User: The target is a nuclear transport factor 2 family protein from Paracoccaceae, or possibly one domain of it.

Target sequence: MTFSFRDAERRLWLEGAEAFRDLLHDDAVMTLAMPGPVMSGDAIHDSIRDLPRWDDVTFRSVREADHIATHVFAYEAEGRRDGQNLYRAACLSVWANGDDGWRLIAHSQLPGDATGERHDA

Starting minibinder, 64 residues: SDKDKKFVRRLIRSMRELLPPEARKKLKKVLKKFPNPKNARELMRIANREMPEHPFYYPFAAVD

Predicted starting complex, target first:
């Protein structure tokens, strides 16, 4: 059975702490939109663990790249949650393969990409 | 904690930079009414509740 980066990415958006326990690299780093905080270690787990989940997510404009033990998954996310406006963000994820399988080692998320309409009145 | 407070302040700065000017004014009023959120979850819950037209999102996560 081949690891699916799309399915793993989807778990991170739709599922909670269990997905992160399974899929997040111990040394993972993330950024919020620029300028934003750089997050690592317990900050990632504490902040993500307590926040609610998306009802669904769609990935558009997917671009992928491979290098030895490394996979890049770049996409435009569309997050849907009942009672909320559609959330859009340009995203970059880096996956690393190690002793415990593939794990997310880096993520960046830039809300309000080229359309920008959600953040401008 | 000081670490939590630093993180909250950096998130507030990011919110101001992402929000349009009228929403920045509203965020300022919201933070005066609900000062010193203890962590990012509390900040995002308050902001989303008080400003549902301009929700702010953490990576991978939705808001309450």

What is the site like?

Model: It combines helix residues such as W13 and D46, strand residues such as M30 and H107, and loops around P35 and P52. All structures and changes in binding here come from prediction, not measurement. Each variant mutates the working design, the best binder so far.

User: What does F7->E do in the binder's first helix?

Model: The starting design has no reliable pose, so the contacts of F7 are unknown. The mutation is computed to be unfavorable. The variant's placement is also uncertain, leaving the cause open.

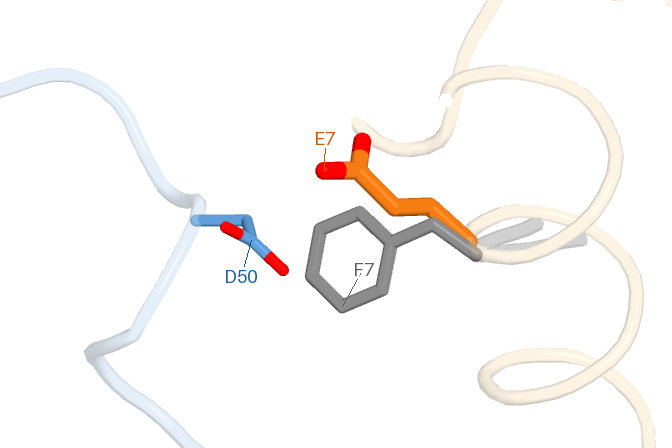
F7->E near target D50, with the old binder overlaid on the new pose; close-ups show old side chains gray, new ones orange and target residues blue. These views use one predicted model apiece and draw its polar contacts as dashes; the text follows the consensus of the predictions, so the two can differ.

User: And E17->H, in the same helix?

Model: E17 has no known partners. The change is computed to be neutral, and H17 makes no consistent contact with the target.

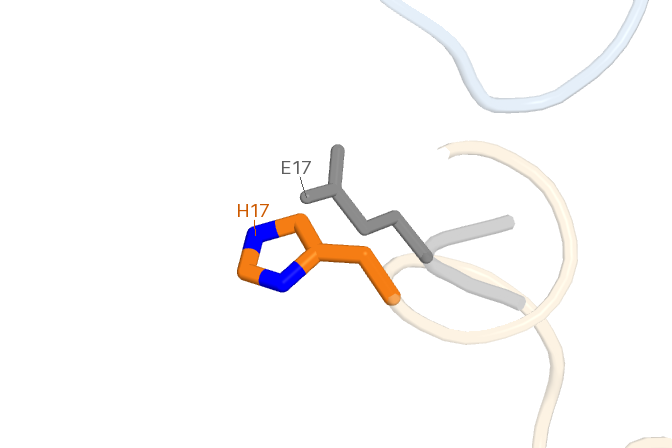
E17->H, old binder overlaid on the new pose, with no target residue close enough to draw.

User: What about E53->Q, in a loop?

Model: E53 cannot be placed against the target either. Removing its charge is computed to make little difference, and the pose stays unresolved.

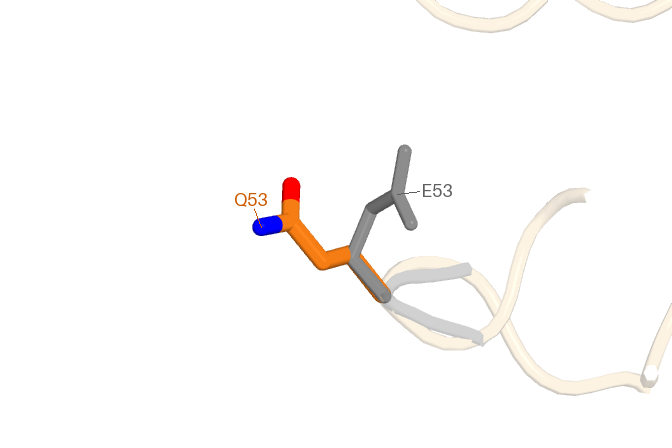
E53->Q, old binder overlaid on the new pose, with no target residue in range.

User: How about F56->T with F60->L?

Model: Neither loop phenylalanine has established contacts yet. Replacing both is computed to be unfavorable. Losing aromatic surface may matter, but there is no dependable pose to check.

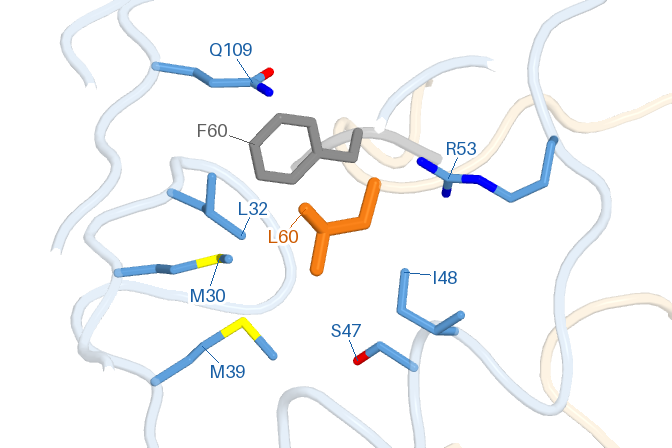
F60->L with target M30, L32, M39 and I48.

User: What if E22->P comes with A62->P?

Model: E22 lies in the second helix and A62 near the C-terminus, both without known partners. The prolines are computed to be neutral together, and the pose remains unsettled.

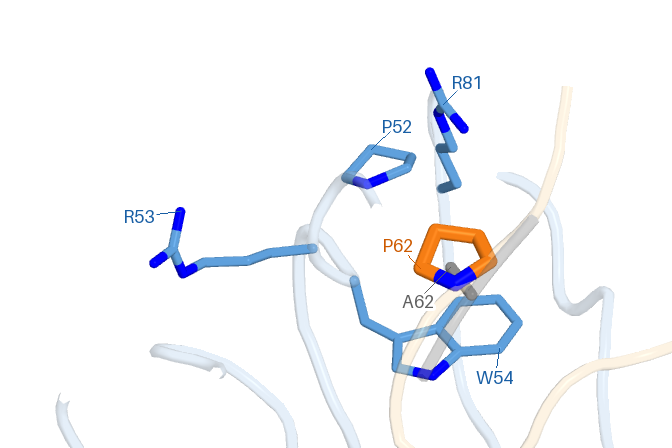
A62->P beside target P52, R53, W54 and R81.

User: And L11->F with N48->D?

Model: These sit in the first and third helices, their contacts unknown. The pair is computed to be unfavorable. No trustworthy pose emerges to explain why.

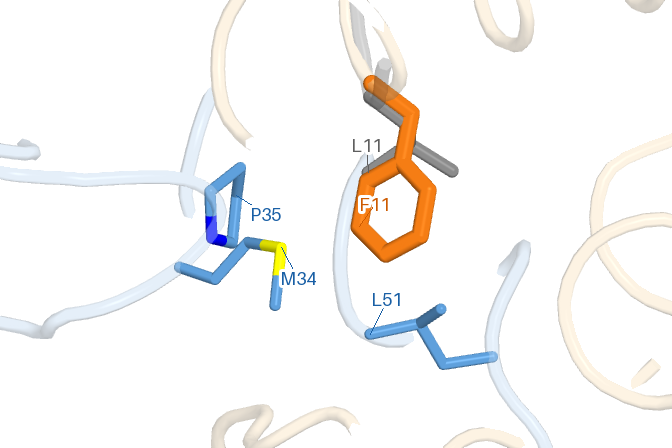
L11->F near target M34, P35 and L51, old binder overlaid on the new pose.

User: What about F7->T with E53->M?

Model: Both old residues still lack defined contacts. The result is computed to be unfavorable, again without a reliable pose. Both variants that remove F7 fare worse, hinting that its ring is useful, though E53->M could contribute here.

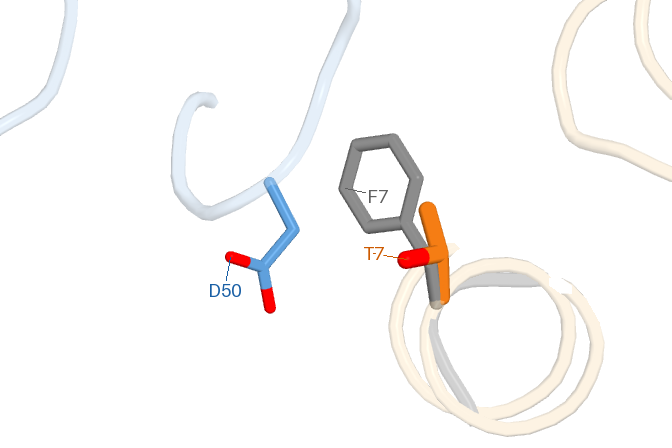
F7->T near target D50, old binder overlaid on the new pose.

User: How does R10->S with A62->V fare?

Model: Neither R10, in the first helix, nor A62 has known partners. This variant is computed to be favorable and becomes the working design, now with a credible pose. S10 only grazes target P37. V62 forms a backbone-to-backbone hydrogen bond with target P52 and rests against P52, R53, W54, R81 and Q84. Valine may anchor the tail, but the two mutations cannot be credited separately.

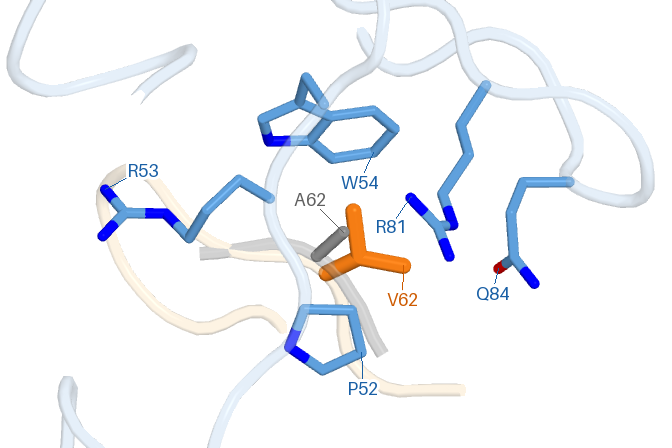
A62->V among target P52, R53, W54, R81 and Q84.

User: What does M44->A do in the third helix?

Model: M44 just brushes target L51. Trimming it is computed to be neutral, so methionine stays. A44 has no stable target contact, and the old one was probably too marginal to matter.

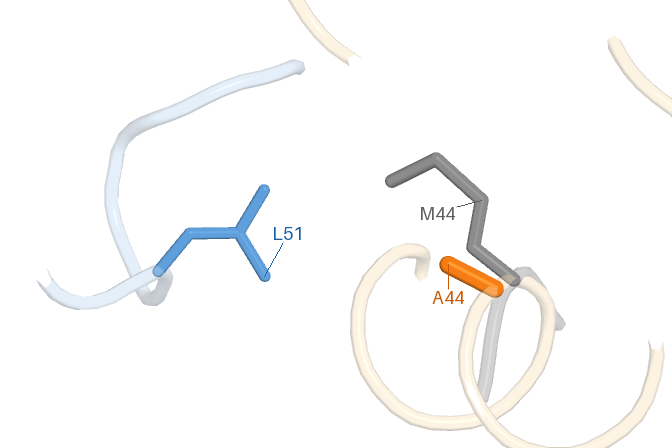
M44->A near target L51.

User: And S14->H with M15->W?

Model: In the first helix, S14 lies against target G36 and M15 skims P35. Enlarging both is computed to be unfavorable. The pose becomes uncertain, perhaps because the rings crowd that target loop.

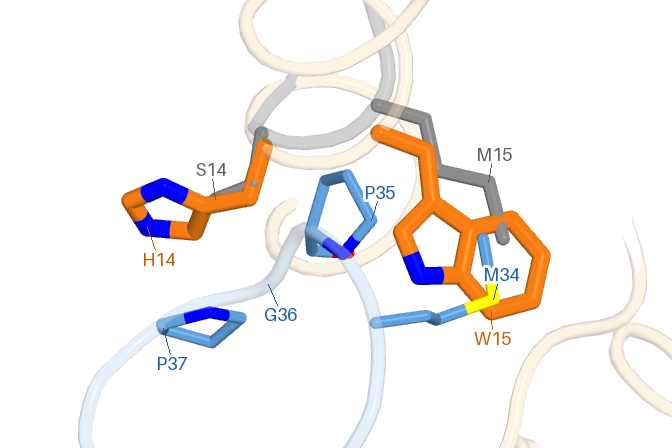
S14->H and M15->W by target M34 to P37, overlaid on the earlier design's pose.

User: What about M15->L with F60->L?

Model: M15 has only that light touch, while F60 nestles among target L12, W13, F20, M30, L104 and H107. The pair is computed to be strongly unfavorable, and no reliable pose survives. Leucine probably underfills this hydrophobic pocket, although both variants replacing M15 lose the pose, so it may share the blame.

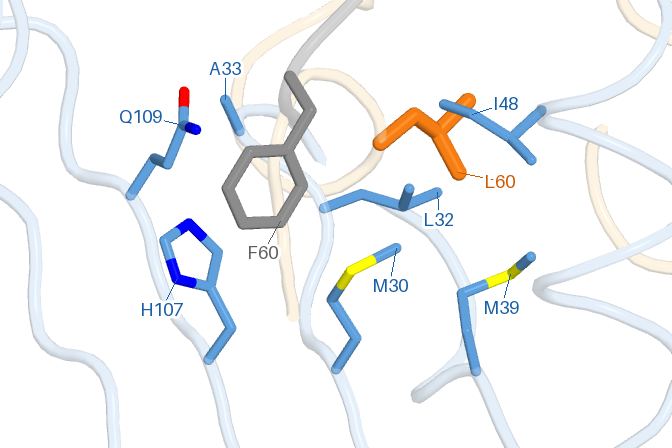
F60->L near target M30, L32, H107 and Q109, overlaid on the earlier design's pose.

User: What happens with K3->R and Y58->M?

Model: K3, in the first helix, forms a salt bridge with target D42. Loop residue Y58 contacts target M30, L32, M39, S47, I48 and L51, and hydrogen-bonds to S47. The combination is computed to be favorable, and both are carried forward. R3 pairs with target D46, though it nears the like-charged R49. M58 touches just S47 and L51, while binder F7 gains packing against D46 and S47. The first helix may seat better, but neither mutation is isolated.

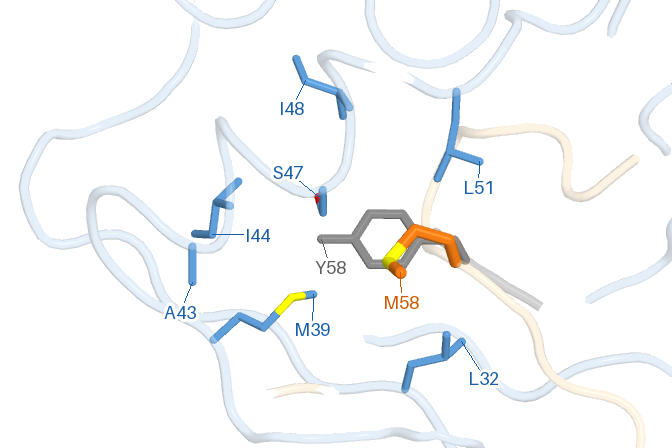
Y58->M with target L32, M39, S47, I48 and L51.

User: And F56->R with A61->W?

Model: F56 leans on target M34 and P35, and A61 on L51. Together the mutations are computed to be strongly unfavorable, and the pose is no longer dependable. A charge against nonpolar residues, a bulky ring in alanine's space, or both could be responsible.

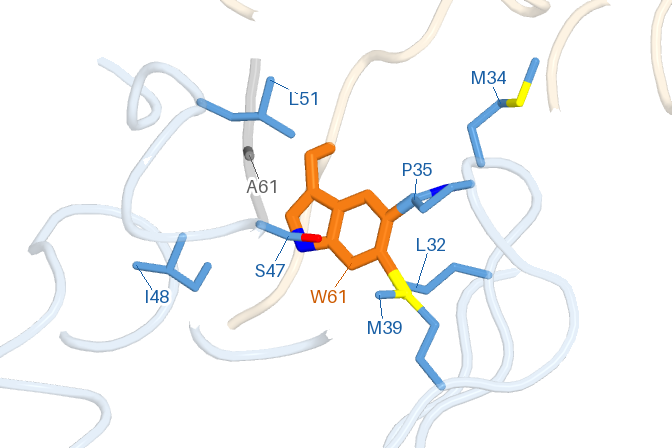
A61->W amid target L32, M39, I48 and L51.

User: What about P55->E, in that same loop?

Model: P55 makes only glancing contact with target M34. Glutamate is computed to be favorable and joins the working design. E55 has no lasting target contact, but binder Y57 gains hydrogen bonds to the backbone of target A33 and Q109, and trades packing on Y87 for M34. Removing proline's constraint may let the loop settle differently.

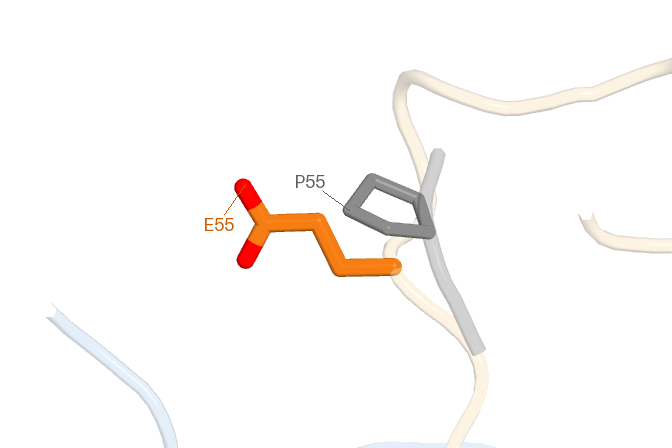
P55->E, with no target residue near enough to draw.

User: How does V62->I compare?

Model: V62 hydrogen-bonds to the backbone of target P52 and sits against P52, R53, W54 and R81. The extra carbon is computed to be strongly unfavorable. I62 keeps those contacts, while binder A61 loses a backbone hydrogen bond to target W54. The tail may be nudged aside, but the contacts hardly explain so large a drop.

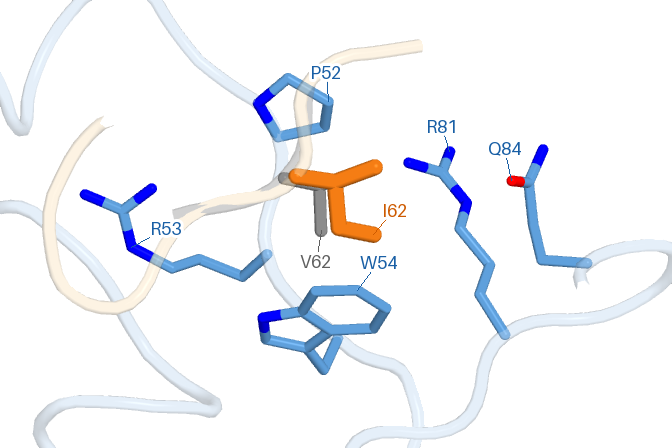
V62->I among target P52, R53, W54, R81 and Q84.

User: And L11->W?

Model: L11 scarcely reaches target P35. Tryptophan is computed to be favorable and is kept. W11 lies against target P37, and binder M15 and L18 gain packing on P37 and P35. Aromatic rings often pair well with proline, which may help here. The earlier L11->F came with N48->D in a design lacking a reliable pose, so it is not a clean comparison.

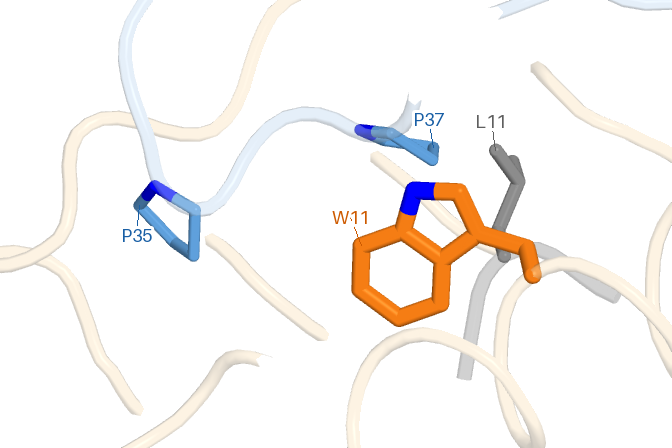
L11->W beside target P35 and P37.

User: What does F60->M do by itself?

Model: F60 occupies the pocket of target L12, W13, F20, M30, L104 and H107, with a backbone hydrogen bond to W54. The swap is computed to be strongly unfavorable. M60 adds backbone hydrogen bonds to target R53 and Q109 but loses M30 and L104. The pocket seems to need a broad, rigid ring, consistent with both leucine variants.

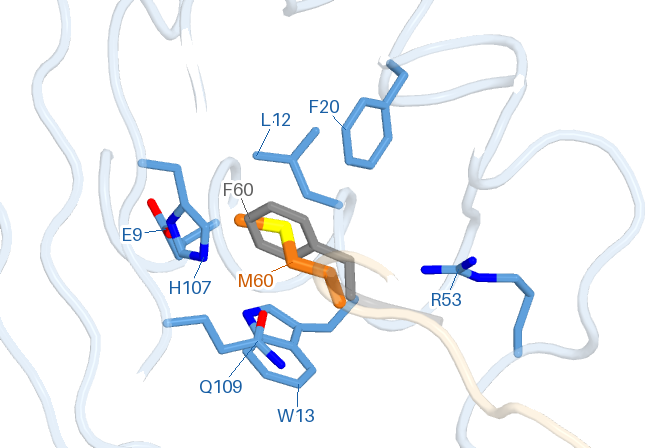
F60->M with target L12, W13, F20 and H107.

User: What about F7->Y with A40->P?

Model: F7 rests on target A43, D46 and S47, and A40, in the third helix, on S47. This pair is computed to be strongly unfavorable. Both new residues keep the same partners, so their contacts do not explain it. The added hydroxyl may fit poorly, or proline may disturb the helix.

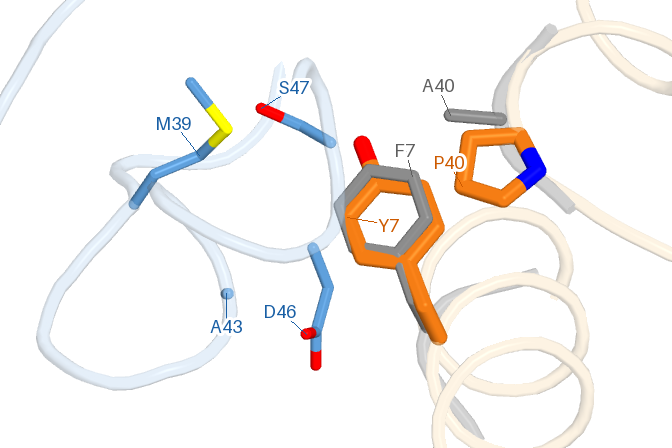
F7->Y and A40->P by target M39, A43, D46 and S47.

User: Which design is best overall, and what does this target want?

Model: The best carries K3->R, R10->S, L11->W, P55->E, Y58->M and A62->V. It is computed to be far more favorable than the start, with a confidently modelled interface.

Final sequence: SDRDKKFVRSWIRSMRELLPPEARKKLKKVLKKFPNPKNARELMRIANREMPEHEFYMPFAVVD

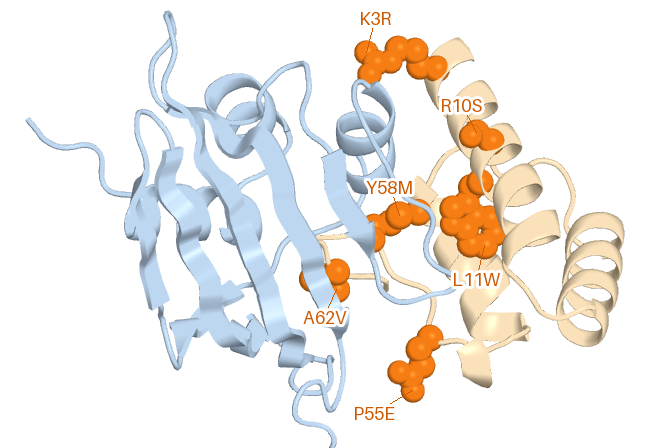
The final complex, target pale blue and binder pale orange, with side chains that differ from the start as orange spheres.

The predictions favor a largely hydrophobic binder tail, with phenylalanine at 60 in the pocket around target W13 and F20, and valine at 62 against target P52 to W54. Binder Y57 hydrogen-bonds to the target backbone, apparently helped by glutamate replacing proline at 55, while M58, P59 and A61 add nonpolar packing.

On the first helix, they favor W11 against target P37, with M15 and L18 covering the same loop. Binder F7 lies on the target helix around D46, and R3 forms salt bridges with target D42 and D46.

The clearest things to avoid are methionine at 60 and isoleucine at 62, each computed to be strongly unfavorable alone. Every variant replacing binder F7, M15 or F56 also fares worse, as do those enlarging S14 or A61 or putting proline at 40, though nearly all of that evidence comes from paired mutations.